Mutations in a nanobody designed against 4a-hydroxytetrahydrobiopterin dehydratase

The target was 4a-hydroxytetrahydrobiopterin dehydratase from Pichia sorbitophila.

Target sequence: MSMNSNKAVREVLGKGAINELLLKLNYNRKNPTWKLVAYENTNKSGCCLESSLKFRNFSRTWDFLNSVAGVAHKAHHHPTIVTTYNQVSITTTTHDADNQVTMLDILLAEAINHEFDLLKEKQT

Starting nanobody, numbered sequentially along the chain: EVQLVESGGGLVQAGDSLRLSCTASGRTISTRRTAWFRQAPGKEREFVSVITAKFGFTDYADSVRGRFSISADSAKNTVYLQMNSLKPEDTAVYYCAVTRDGAVLQRYYSEEFYHWGQGTQVTVSS

Modelled complex:
């Protein structure tokens, strides 16, 4: 077992590295797409990856959200999800890395993209 | 379904280099985590190296860091393990393995990898 593997995915990414990774994450995609968002919550600054999505209806929204829950559970890394009817906002940050973005967040976003694509294939 | 074929193993002297290849058929490996594991006789399979080619993310076990290098050629659907400065302790059957599409792993346990190749023998004599 390699404990160093866990450290690598939890290393804080610099803004330049995040922007380059976002170019790859978003390449040739209409949905989902992700952006780096800074936030300041009184005492500490941080950042996260954010994606906003709109679905055809409530049923399609929750098909997607249930698949996201499955991915997050297996990854042991959980996003913040805000949803109203057919609209979804998903954010991810690494809290134990001082609320900064790490490779865990990039990989979670990619896994979420994959689930979105799988559901789109099933609808056709 | 993914099928993985390893190649490039052989018998070499300590200090030599070898390059292993893992070629996948079927689904592309660019978005998957592709890993090399190795197993010496009488020992458990141990993690060696991992790559997620899309993001250029690589990682290594401490025992090989600085000596081994993992890379990918997405056009050929192939992952390589360049093994430099080989030691007798590196003697093992080397396996490549992939996760399911979209997998996010915080640890590189063998149980987290879905498809495995049949392995290629590397023997390093002193």
């Amino acid at each position: 077992m390699s404990m160093n593997s866990n450290k690598a995915v939890r290393e804080v990414l610099g803004k330049g590295a995040i922007n380059e990774l976002l170019l790859k994450l978003n390449y040739n995609r209409k949905n989902p797409t992700w952006k780096l968002v800074a936030y300041e919550n009184t005492n500490k600054s941080g950042c996260c990856l954010e994606s906003s999505l709109k679905f055809r209806n409530f049923s399609r929204t929750w098909d997607f959200l249930n698949s996201v829950a499955g991915v997050a559970h297996k990854a042991h890394h959980h996003p913040t999800i805000v949803t109203t009817y057919n609209q979804v906002s998903i954010t991810t940050t690494t809290h134990d890395a001082d609320n900064q973005v790490t490779m865990l967040d990039i990989l979670l976003a990619e896994a979420i993209n994959h689930e979105f694509d799988l559901l789109k294939e099933k609808q056709t | 379904e993914v099928q993985l074929v390893e190649s490039g193993g052989g018998l070499v002297q300590a200090g030599d280099s070898l390059r292993l290849s893992c070629t996948a058929s079927g689904r592309t490996i660019s978005t998957r985590r592709t890993a090399w594991f190795r197993q010496a006789p009488g020992k458990e399979r141990e993690f060696v190296s991992v790559i997620t080619a899309k993001f250029g993310f690589t990682d290594y076990a401490d025992s090989v860091r600085g000596r081994f290098s993992i890379s990918a050629d997405s056009a050929k659907n192939t992952v390589y393990l360049q093994m430099n400065s080989l030691k007798p302790e590196d003697t093992a059957v080397y396996y490549c393995a992939v996760t399911r599409d979209g997998a996010v792993l915080q640890r590189y346990y063998s149980e987290e990898f879905y498809h495995w190749g049949q392995g290629t023998q590397v023997t390093v004599s002193s």

Nothing here rests on measurement, as all structures and outcomes were computed.

1. Owing to F55H, in CDR2 of the binder, the complex was predicted to weaken greatly. F55 had lain against target residues L21, K24, L25, M103, I106, L107 and E110, a largely hydrophobic, helical surface. With histidine there, no reliable binding arrangement emerged. The smaller, more polar ring was probably a poor partner for these aliphatic side chains. The starting sequence remained the working design.

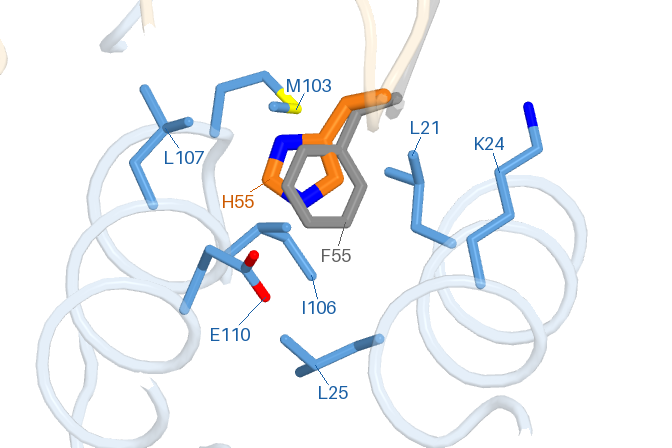
F55H, with the variant laid onto the earlier design's pose, near target L21, L25, M103 and L107 (in all close-ups, old side chain gray, new one orange, target residues blue). Dashes in these pictures mark polar contacts in a single prediction; the text follows the consensus of the predictions, so the two can differ.

2. The binder bearing R33I, in CDR1, was predicted to hold the target less well than the working design. R33 had only grazed target V9 and L107, and isoleucine made no consistent contact. Elsewhere, binder V104 and Y108 gained packing on target L108 and V9, respectively, and F55 gained a backbone hydrogen bond to target K24, while binder Q106 lost its hydrogen bond to the backbone of target A75. These mixed changes gave no clear explanation, and the mutation was dropped.

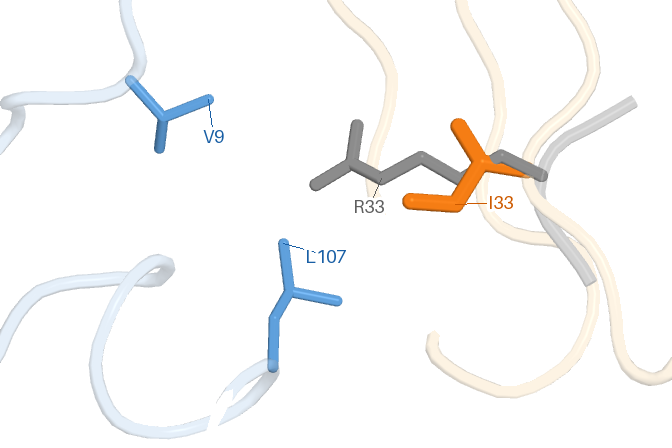
R33I, with target V9 and L107.

3. K54E, in CDR2, made predicted binding much weaker. The lysine had packed against target E110 and formed a salt bridge with it. The variant adopted a different pose, in which E54 lay against target V9. Reversing the charge presumably turned attraction to E110 into repulsion, disfavoring the original arrangement. K54 was retained.

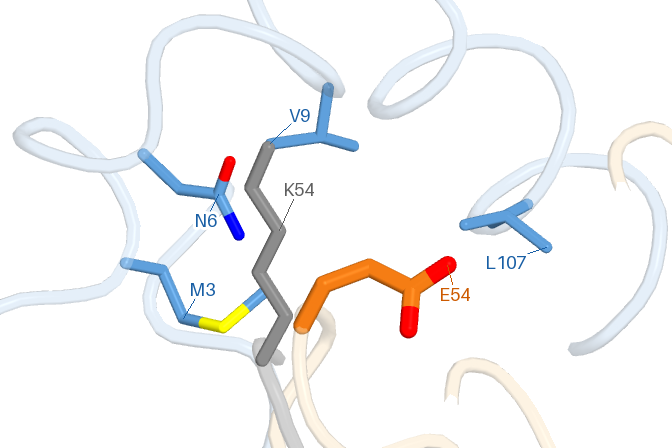
K54E, with the old binder laid onto the new pose, alongside target M3, N6, V9 and L107.

4. With G102Y, in CDR3, the complex was probably far tighter than that of the working design. Glycine, having no side chain, had made only marginal contact with target A111 and H114. Tyrosine packed against both and against target E110. Its broad ring likely covered a stretch of helix that had been left exposed, where the small side chain of A111 allowed a close approach. The G102Y variant became the working design.

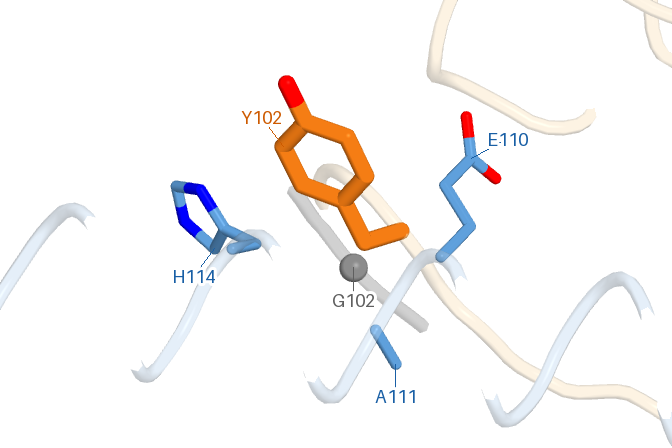
G102Y, with target E110, A111 and H114.

5. Y109G, also in CDR3, appeared to hurt predicted binding. The tyrosine had only brushed S2 and N4 at the target's N-terminus, and glycine was similarly peripheral, near target M3 and N4. Such slight contacts did not account for the decline. The ring may have supported the binder's own loop, or glycine may have made that loop too flexible. Y109 was kept.

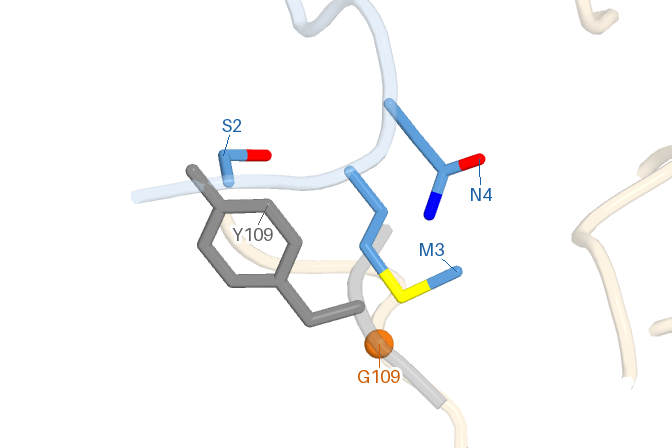
Y109G, with target S2, M3 and N4.

6. The variant carrying L105E, in CDR3, fell far short of the working design in modelled binding. L105 had been in only light contact with target V9 and L104, whereas glutamate packed against target K74 and formed a salt bridge with it. Binder K54 also gained packing on target E110, but the salt bridge that binder R33 made with E110 in the working design was lost. The new ion pair may have failed to offset that loss and the cost of partly removing water from a carboxylate. The mutation was not carried forward.

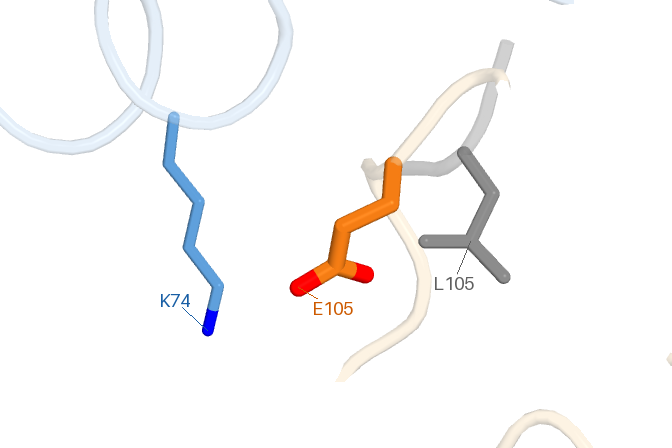
L105E, with target K74.

7. As a result of F55E, the modelled complex weakened greatly. The phenylalanine's packing on the surface around target L21, L25, M103, I106 and L107 gave way, as with histidine, to a prediction with no dependable pose. Glutamate would have brought a negative charge into a hydrophobic site bordered by target E110, a likely mismatch on both grounds. F55 stayed in place.

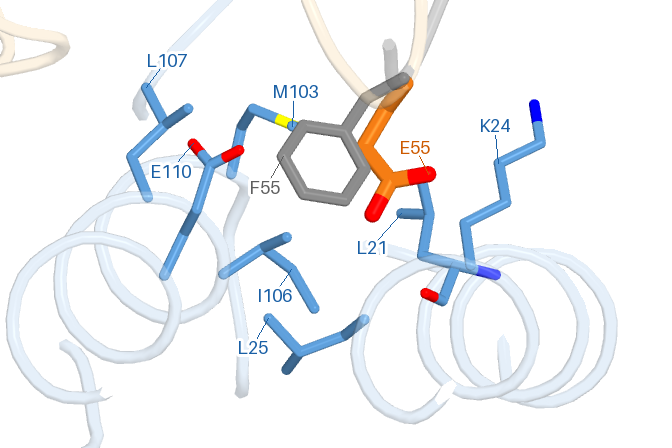
F55E, with the variant laid onto the earlier design's pose, near target L21, L25, M103, I106, L107 and E110.

8. The binder bearing T58R, in CDR2, was expected to hold the target about as well as the working design. T58 had scarcely reached target A8, and arginine formed no persistent contact. The side chain probably faced solvent, where added length and charge mattered little. The working design was left unchanged.

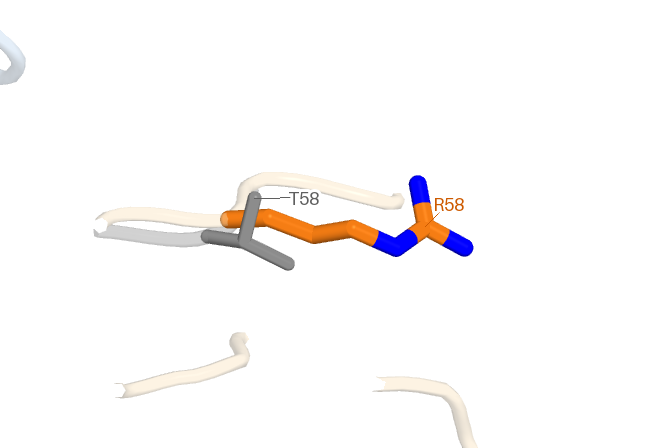
T58R, with no target residue close enough to be drawn.

9. R33V made computed binding weaker. The salt bridge from R33 to target E110 disappeared, valine found no stable contact, and the pose shifted. Binder K54, R100 and A103 gained packing on target E110, H114 and A75, respectively. However, binder Y102 came away from target A111 and H114, and binder D59 from target A8. Like isoleucine, this short, branched side chain may have been unable to engage the target in place of arginine, and here the tyrosine's packing suffered too. The variant was set aside.

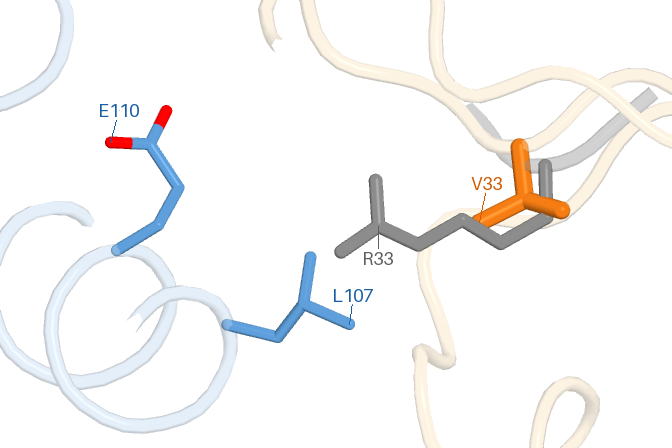
R33V, with target L107 and E110.

10. With Q106H, in CDR3, the complex was probably looser than that of the working design. Q106 had hydrogen-bonded to target R10 and to the backbone of target A75 and H76, while packing on target L104. Histidine preserved these interactions, added packing on target H76 and H77, and made a backbone hydrogen bond to target N6. Binder R33 also gained packing on target L107. The contacts therefore did not explain the result, although a flexible amide may have met this polar site with less strain than a rigid ring. Q106 was retained.

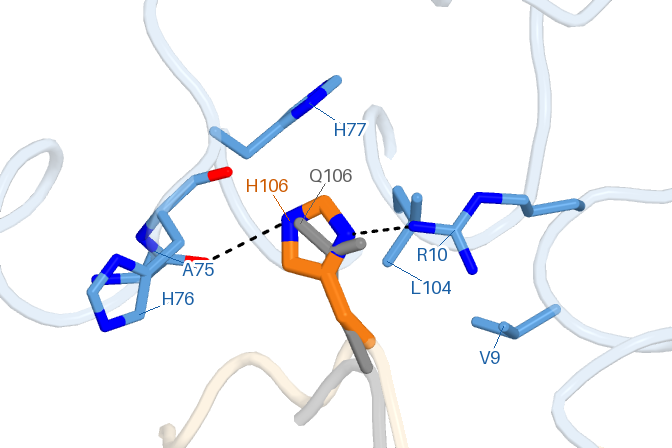
Q106H, with target V9, R10, A75, H76, H77 and L104.

11. Y108Q, in CDR3, seemed detrimental to predicted binding. In the working design the tyrosine had rested on target N6, whereas glutamine rested on the neighboring S5. Contact with the target's N-terminal loop thus persisted, but the narrower, more mobile side chain may have packed less effectively than the aromatic ring. The mutation was not adopted.

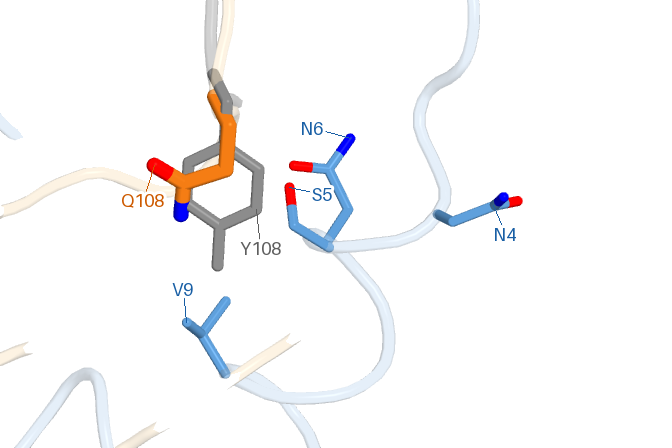
Y108Q, with target N4, S5, N6 and V9.

12. The variant carrying F55W bound far less well than the working design in the predictions. Tryptophan packed against the same target residues as phenylalanine and added a hydrogen bond to target E110, while binder K54 gained a backbone hydrogen bond to target K24. Nothing in these contacts accounted for so large a decline. Together with the histidine and glutamate variants, it suggested a site selective for both size and polarity, into which the larger indole fitted poorly. F55 was again kept.

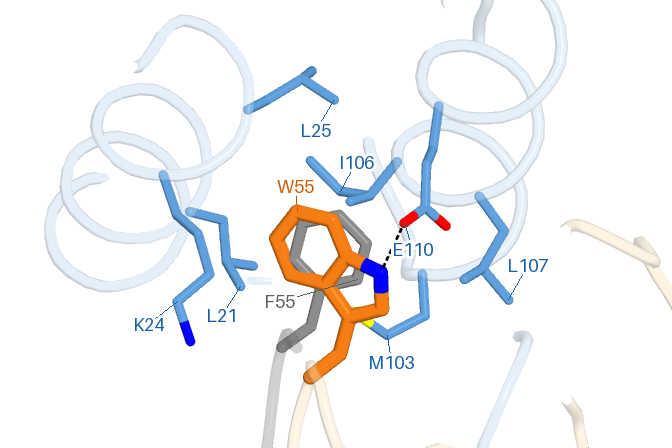
F55W, with target L21, K24, L25, M103, I106, L107 and E110.

13. Owing to R33P, the complex was predicted to become much weaker. Proline gave up the salt bridge to target E110, made no lasting contact of its own, and shifted the pose. Binder K54 and Y102 gained packing on target E110 and L107, respectively, and binder D101 formed a salt bridge with target K74. Against this, binder F55 lost its packing on target M103, Y102 on target H114, and D59 on target A8. Besides lacking reach, proline may have distorted the backbone at the end of CDR1, which would explain a larger penalty than with valine. The variant was discarded.

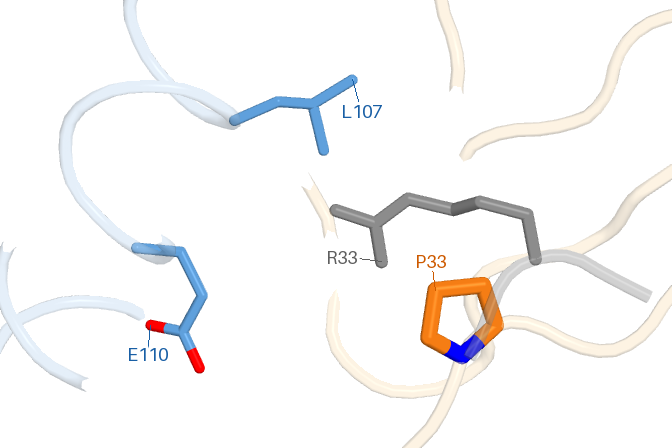
R33P, with target L107 and E110.

14. The binder bearing F57M, in CDR2, was expected to hold the target more weakly than the working design. F57 had packed on target A8, V9 and M103, and methionine kept V9 and M103 but not A8. Although also hydrophobic, its slender, flexible chain probably spanned this patch less well than a flat ring. F57 was retained.

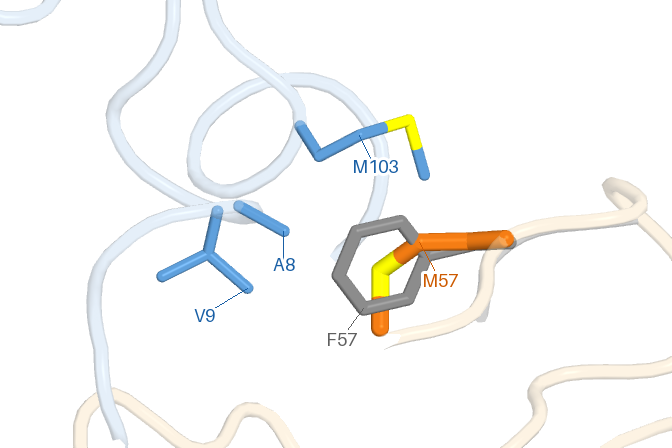
F57M, with target A8, V9 and M103.

15. R33F made predicted binding stronger. The salt bridge to target E110 was replaced by packing of the phenyl ring on target L107, and binder K54 gained packing on E110. That K54 contact had also appeared with valine and proline, so it was unlikely to explain the gain alone. What distinguished phenylalanine from isoleucine, valine and proline was steady contact with the target, suggesting that the salt bridge was dispensable if a hydrophobic side chain could reach L107. R33F was carried forward alongside G102Y.

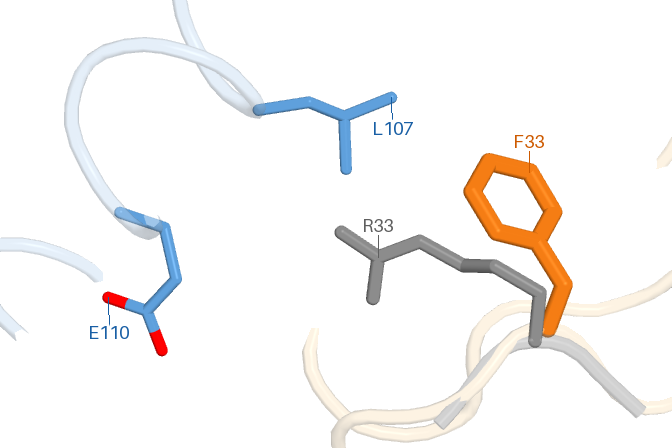
R33F, with target L107 and E110.

The best design overall thus combined R33F and G102Y. It was predicted to bind far better than the starting nanobody, and its interface was modelled with confidence.

Final sequence: EVQLVESGGGLVQAGDSLRLSCTASGRTISTRFTAWFRQAPGKEREFVSVITAKFGFTDYADSVRGRFSISADSAKNTVYLQMNSLKPEDTAVYYCAVTRDYAVLQRYYSEEFYHWGQGTQVTVSS

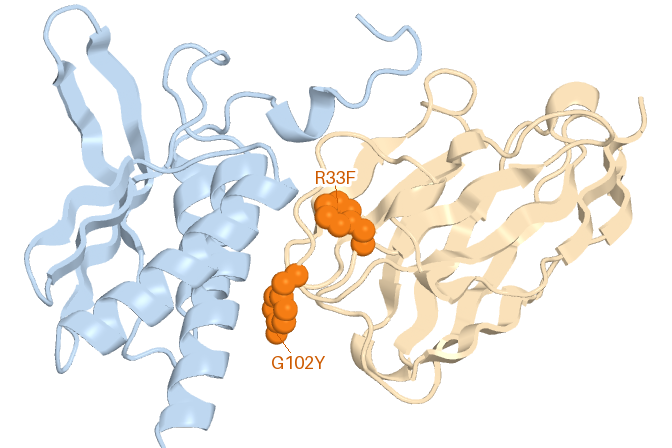
The whole final complex, with the target in pale blue, the binder in pale orange, and the side chains that differ from the start as orange spheres.

Against this target, the predictions favored well-fitted aromatic side chains over its helical surface. Binder position 55 called for phenylalanine, against target L21, L25, M103, I106 and L107. They also favored phenylalanine at 57, across target A8, V9 and M103, phenylalanine at 33, on target L107, and tyrosine at 102, along target E110, A111 and H114. Binder V104 packed on target A75 and L107, though it was never varied.

Among the polar contacts, the predictions favored lysine at binder position 54, paired with target E110, and glutamine at 106, hydrogen-bonded to target R10 and the backbone of A75 and H76. Binder D59 on target A8, the hydrogen bond from framework D62 to the backbone of target S5, and the like charges of binder R100 and target K74 lying close together all went untested. Position 58 tolerated arginine without benefit.

The predictions argued against glutamate at binder positions 54, 55 and 105, a more polar or larger ring at 55, and branched aliphatic residues or proline at 33. They also favored keeping Y108 and Y109 despite their sparse contact with the target. Extra hydrogen bonds or a new salt bridge did not by themselves improve predicted binding; the gains came where an aromatic ring reached target surface that the previous residue had left largely uncovered.